A tyrosine stands out from a helix of MotX, a protein of the sodium-driven polar flagellum of Gammaproteobacteria, beside a stretch of small and nonpolar residues. A 68-residue minibinder meets this site mainly with its second and third helices.

The target sequence shown is: MCVDQDVELGLYYMENAAHQGLPAALEQLGRYYSRGTLVQQDKERAIPYLREAAAMGNLNARIQLAELLLRDYGSPLDYEDAYRWLYNSVTADQRTHNRIALLRQGLERRMPENIIARAKRRETFW

The binder starts as: HMTEEEKRQEKAKKAIKAIKKRLKALLKASGGSISEEDIDEIIEEGGDNPEALLILLKALEILLKAAQ

The predicted pose of the binder on its target:
């Protein structure tokens, strides 16, 4: 799909903001490719953006990443990290809390018990 | 006399306040594409770095306008 010049400019600035280390910019890029907003939809291309934003703590990216993984996009190698990030996420919004719980349950059904346990462990010195 | 660090922090505060005002305006114009919760998260992510937030805001303004 041919991208509008205004869209190209906006994406250029969004990439620049992401380069400056703003997880929200990465989440927006992941959202655009996941939904096909202004760009041709490409859910696999969304994964690396959402993964990076999720690692940096962006809650919306963590949710979107898990949703894509549960729809068999991306790699099962990402299940443990996706689970850990959701497990460590906090929200005051009850609807978002319930959504996170359902996503964790979905990931658990695809993960061995020892990997689930590993994802829940706090970092400790031994 | 204000130190250079105090001058930079005051400039950053003013820029962040202006960015928040502009983001709220975008929420109204977009019909809810950017929620107030999203705005608060964006501001928190930027900390005291208004340059990065301004780049993000410019990107959002361009892209939301292009979507109309």
């Amino acid at each position: 799909m041919c991208v509008d010049q205004d869209v190209e400019l906006g994406l250029y600035y969004m990439e620049n903001a992401a380069h400056q280390g703003l997880p929200a910019a990465l989440e927006q890029l992941g959202r655009y490719y996941s939904r096909g907003t202004l760009v041709q939809q490409d859910k696999e291309r969304a994964i690396p953006y959402l993964r990076e934003a999720a690692a940096m703590g962006n809650l919306n990216a963590r949710i979107q990443l898990a949703e894509l993984l549960l729809r068999d996009y991306g790699s099962p190698l990402d299940y443990e990290d996706a689970y850990r990030w959701l497990y460590n996420s906090v929200t005051a919004d009850q609807r978002t809390h319930n959504r996170i719980a359902l996503l964790r349950q979905g990931l658990e059904r695809r993960m061995p018990e020892n990997i689930i346990a590993r994802a829940k462990r706090r970092e400790t010195f031994w | 006399h204000m130190t250079e660090e105090e001058k930079r922090q005051e400039k950053a505060k003013k820029a962040i306040k202006a960015i928040k005002k502009r983001l709220k305006a975008l929420l109204k114009a977009s019909g809810g594409s950017i929620s107030e919760e999203d705005i608060d998260e964006i501001i928190e992510e930027g900390g005291d770095n208004p340059e990065a937030l301004l780049i993000l805001l410019k990107a959002l303004e361009i892209l939301l306008k292009a979507a109309q």

All structures and binding effects here are computed, not measured. Every edit is made in the binder, and each mutant is compared with the running best, initially the starting design.

## Glycine at 52

Does A52G improve or worsen binding to the target? It is predicted to worsen it. In helix 3, A52 rests against target Q20 and L22, which glycine only grazes. Losing the methyl group may loosen this edge, even though binder N49 gains a hydrogen bond to the Q20 backbone. The starting design stays.

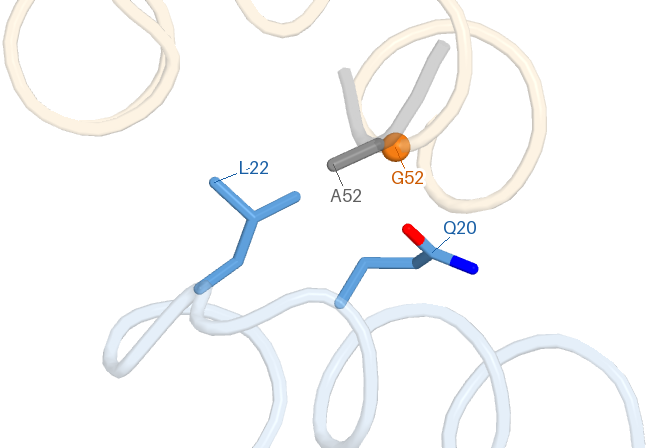
A52G near target Q20 and L22, with the old side chain gray, the new one orange and target residues blue. Here and below, any dashes link polar atoms that lie close in one sampled model; the text counts only contacts that most of the models share.

## Positions 42 and 53

Do I42L and L53N together improve recognition of the target? No, predicted recognition worsens. In helix 2, leucine at 42 keeps the contact with target A24, but in helix 3 the polar N53 nearly loses target L22. Hydrogen bonds from binder D38 and E45 also disappear. Neither edit can be blamed alone, and both are dropped.

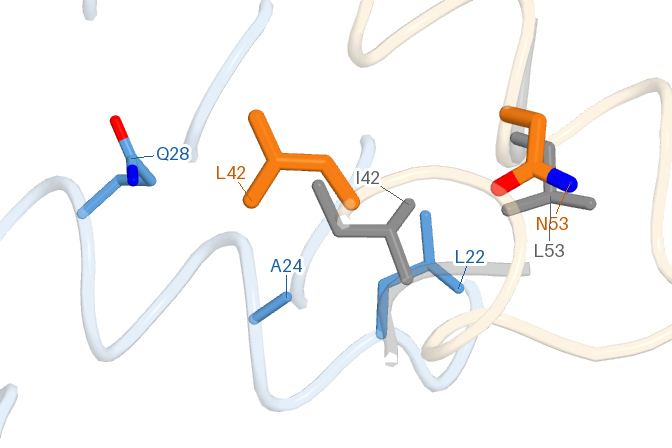
I42L and L53N with target L22, A24 and Q28.

## Glycine at 59

Will A59G let the binder engage the target more strongly? Yes, the prediction is for stronger engagement. A59 presses on target Y13 and M14, whereas glycine just brushes them and G10. Removing the methyl may let helix 3 settle better: binder L60 now reaches target Y32, and binder A67 reaches target L38. This mutant becomes the running best.

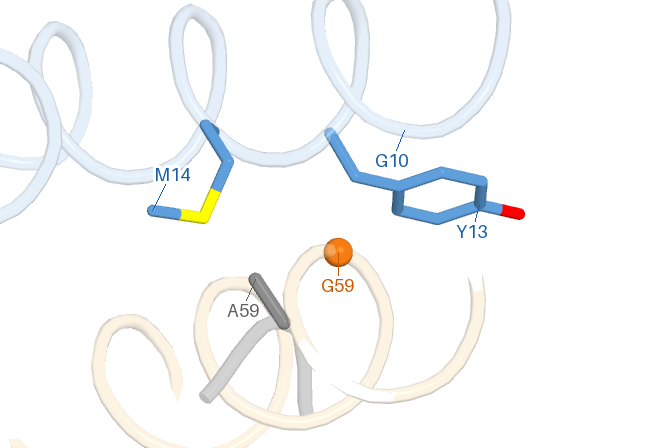
A59G facing target G10, Y13 and M14.

## Positions 52 and 55

Is binding better or worse with A52N and I55A? It is predicted to be far worse. Asparagine at 52 keeps target Q20 but loses L22. I55 lies across target Y13, N16 and A17, a surface alanine hardly reaches. Reduced nonpolar packing is a likely cause, though the pair does not separate the edits. Neither is kept.

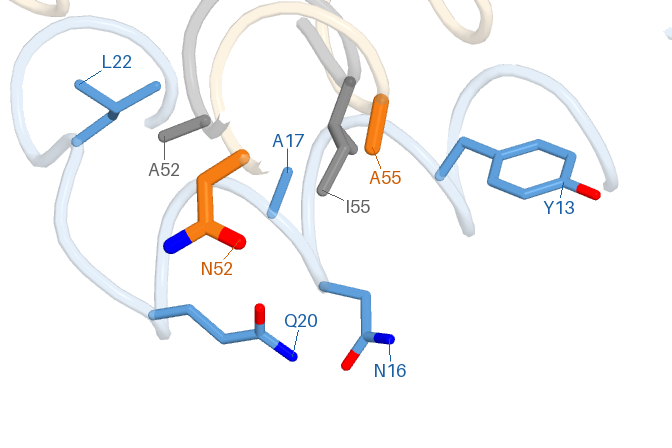
A52N and I55A beside target Y13, N16, A17, Q20 and L22.

## Phenylalanine at 45

Does E45F confer improved recognition? No, computed recognition falls sharply. E45, in helix 2, lies against target L22, P23 and A24 and hydrogen-bonds to the A24 backbone and to N58. The phenylalanine side chain can make neither bond and ends up against target Q20, G21 and L22 in a shifted pose. Glutamate stays.

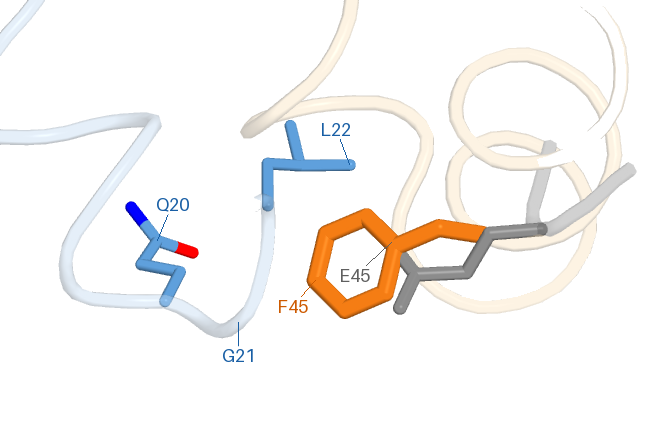
E45F near target Q20, G21 and L22, with the old binder laid onto the new pose.

## Alanines at 55 and 59

Will I55A with G59A strengthen engagement? No, it is expected to be much weaker. A59 regains contact with target Y13 and M14, but A55 loses Y13, keeping N16 and A17. Binder D38 also loses its salt bridge to target R31. The pair undoes a helpful edit while shrinking a hydrophobic side chain, so both may contribute, and both are discarded.

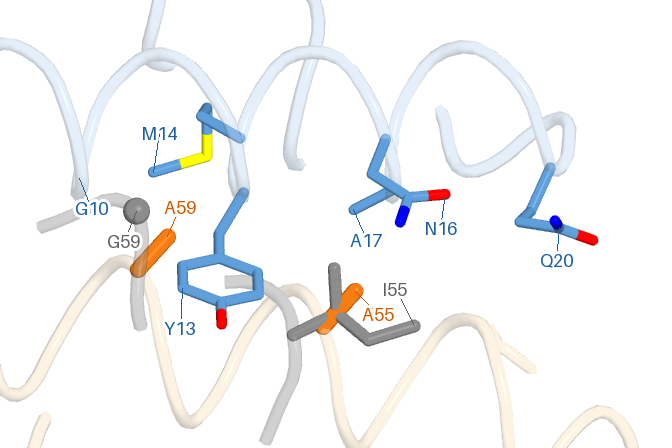
I55A and G59A opposite target G10, Y13, M14, N16, A17 and Q20.

## Glutamine at 59

Does G59Q help or hurt binding? It is predicted to hurt badly. Glycine sits close to target G10, Y13 and M14, while the glutamine mutant cannot be placed reliably, so its contacts are unknown. Since even alanine does worse than glycine here, lack of room is a reasonable inference. G59 remains.

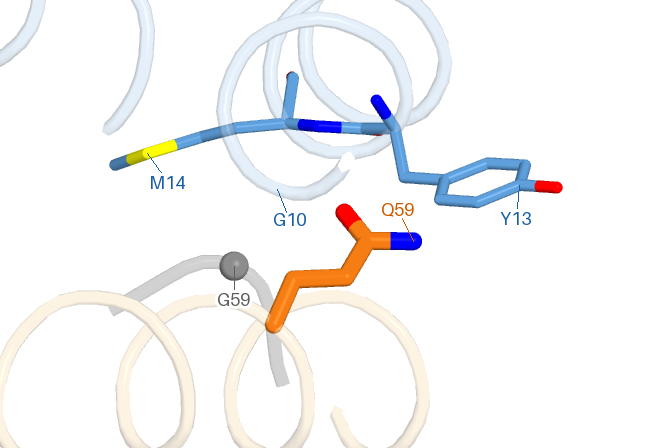
G59Q with target G10, Y13 and M14.

## Histidine at 62

Does I62H improve recognition of the target? Yes, modelled recognition improves. I62, in helix 3, touches target D6, L9, G10 and Y13. Histidine still rests on D6, L9 and Y13 and adds a hydrogen bond to D6, while binder K65 gains a salt bridge to that aspartate. A polar ring seems to suit this boundary between nonpolar surface and charge. The edit joins A59G in the running best.

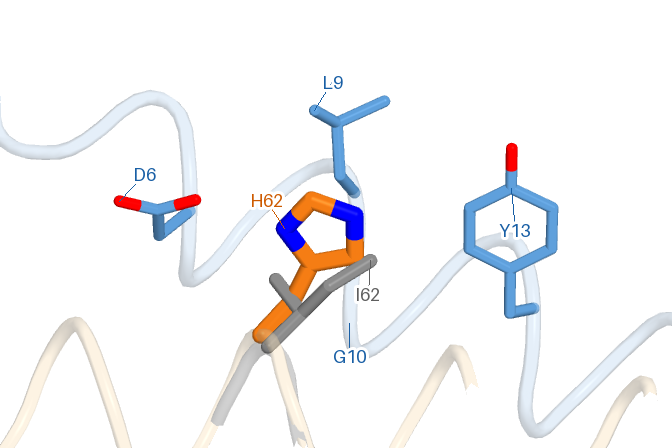
I62H among target D6, L9, G10 and Y13.

## Positions 33 and 56

Will S33L and L56Q make the binder engage more strongly? No, about as strongly, by prediction. Loop residue 33 keeps target L38 but loses T37. In helix 3, Q56 retains target L22 and A25, trades M14 for A17 and hydrogen-bonds to Q28. Binder D38 gains hydrogen bonds while E41 and E45 lose some, so the changes may cancel. The running best is unchanged.

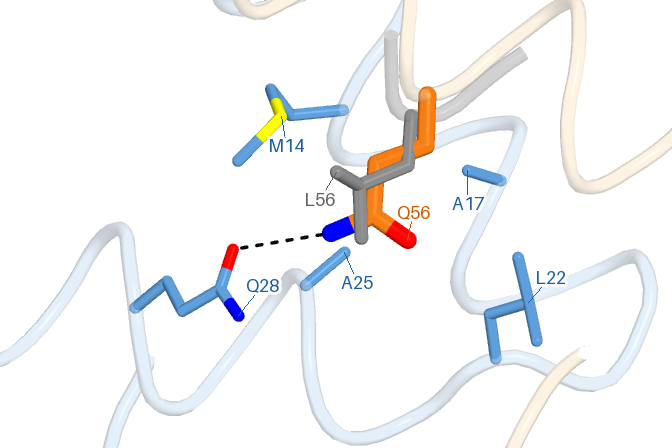
L56Q with target M14, A17, L22, A25 and Q28.

## Position 52 revisited

With G59 and H62 in place, does A52G improve or worsen binding? Neither; the prediction looks neutral. Alanine now leans only on target L22, and glycine skims A17, Q20 and L22. Binder L56 also loses L22. The methyl may matter less now that it has already lost Q20, but removing it brings no gain, so A52 stays.

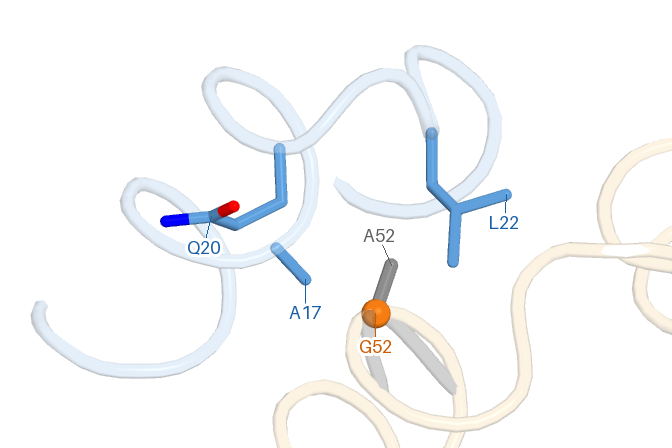
A52G near target A17, Q20 and L22.

## Glutamates at 38 and 67

Do D38E and A67E confer improved recognition? Yes, it is predicted to improve. In helix 2, E38 keeps the salt bridge to target R31 but gives up Q28. At the end of helix 3, where alanine touches only target L38, E67 also lies against T37 and Y32 and hydrogen-bonds to the tyrosine. That longer reach is a plausible benefit, though neither edit is tested alone. Both enter the running best.

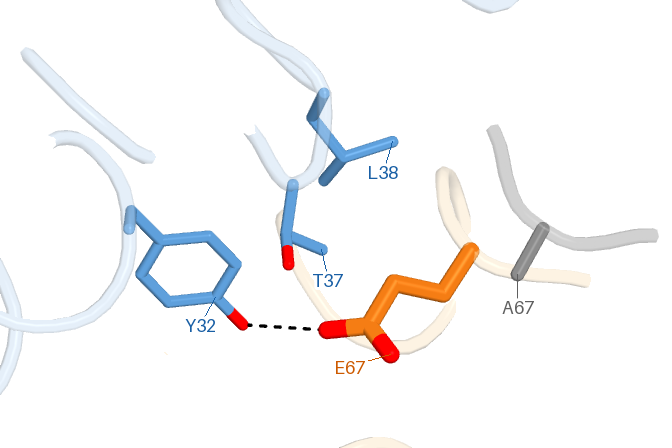
A67E with target Y32, T37 and L38, with the old binder laid onto the new pose.

## Serine at 49

Will N49S tighten engagement with the target? No, predicted engagement weakens. This loop asparagine only brushes target Q20 and L22, and serine makes no lasting contact. The cost may be indirect: binder L56 loses target A17 and A24, and binder E38 comes near the like-charged target E27. N49 is retained.

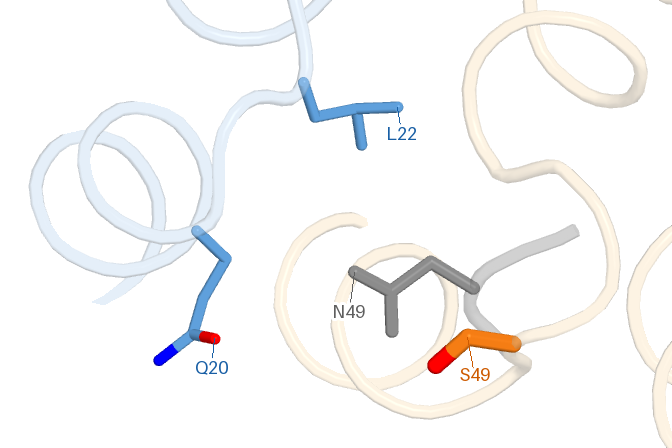
N49S near target Q20 and L22.

## Positions 38 and 60

Do E38G and L60H improve or worsen binding? They worsen it greatly in the model. Glycine forfeits the salt bridge to target R31 and may destabilize helix 2. In helix 3, L60 lightly touches target M14, Q28 and Y32, while histidine settles against M14. Either the lost charge pair or the polar ring could be responsible, and neither edit is kept.

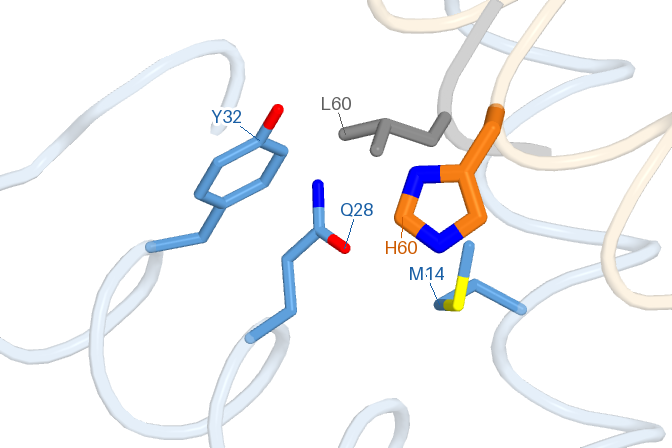
L60H with target M14, Q28 and Y32.

## Serine at 55

Does I55S improve recognition? No, predicted recognition is far poorer. Of the isoleucine's target partners, Y13, N16 and A17, serine keeps only A17. This single edit agrees with both mutants containing I55A, suggesting that the position needs hydrophobic bulk to cover the target helix. I55 stays.

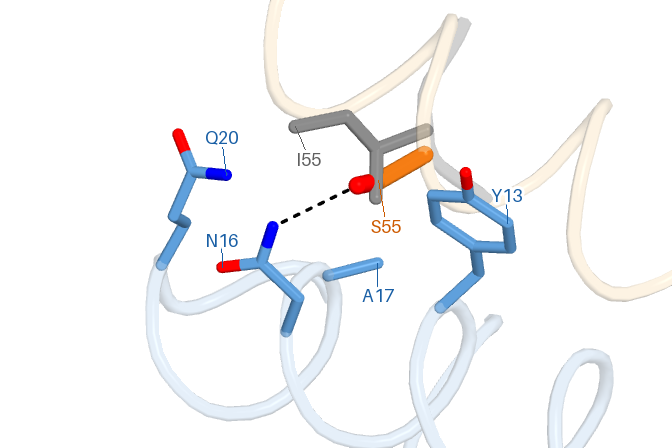
I55S facing target Y13, N16, A17 and Q20.

## Glutamine at 45

Will E45Q let the binder engage more strongly? No, much less strongly, according to the computation. Glutamine keeps target P23 and the hydrogen bond to N58, but bonds to the backbone of G57 instead of A24. Phenylalanine also loses the A24 bond, so a carboxylate accepting it probably helps position helix 2. E45 is retained.

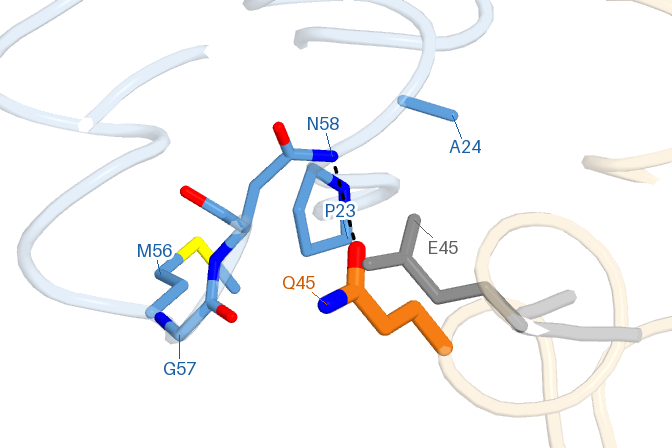
E45Q with target P23, A24, M56, G57 and N58.

## Isoleucine at 41

Is binding better or worse with E41I? It is predicted to be worse. In helix 2, E41 only grazes target N60, and isoleucine only grazes target N58. These faint contacts do not explain the loss, and the edit is not kept.

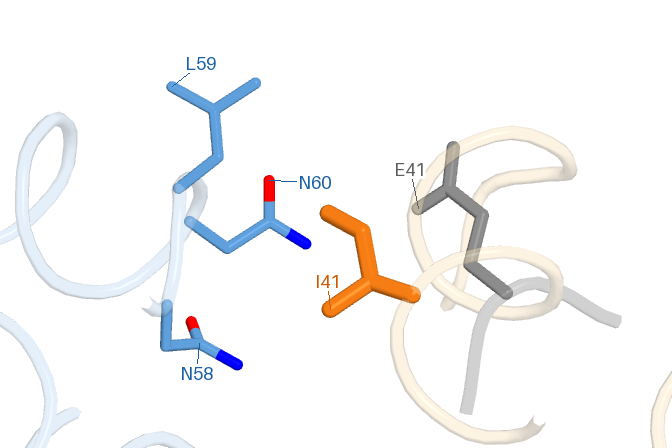
E41I near target N58, L59 and N60.

## What the target favors

The overall best design carries D38E, A59G, I62H and A67E. It is predicted to bind far better than the start, with a confidently modelled interface.

Its sequence is: HMTEEEKRQEKAKKAIKAIKKRLKALLKASGGSISEEEIDEIIEEGGDNPEALLILLKGLEHLLKAEQ

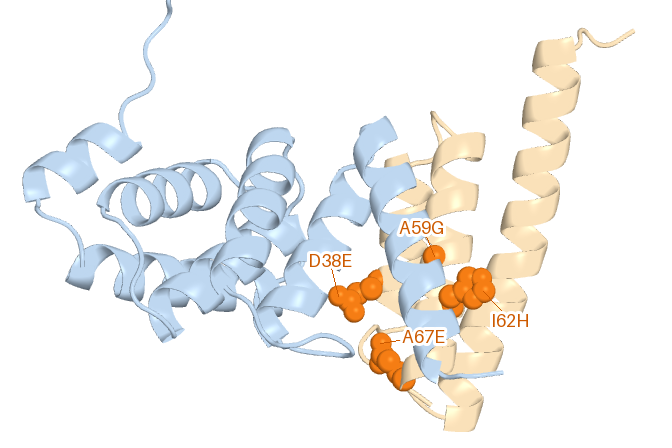
The final complex, with the target pale blue, the binder pale orange and side chains that differ from the start as orange spheres.

The predictions favor a mostly nonpolar face on binder helix 3. I55 covers target Y13, N16 and A17, L56 sits among target M14, A17, L22, A24 and A25, and L63 meets target G10, L11, Y32 and L38. Position 59 does best as glycine, and alanine is the safer choice at 52.

Around that face, they favor polar side chains with specific partners: binder E45 for the target's A24 backbone and N58, and binder H62 for target D6. Binder E38 and E67, favored as a pair, meet target R31 and Y32 respectively.

The predictions argue most strongly against shrinking I55, adding bulk at 59, replacing E45 even with glutamine, and combining E38G with L60H. Binder E41 and N49 are also worth keeping, although they hardly touch the target.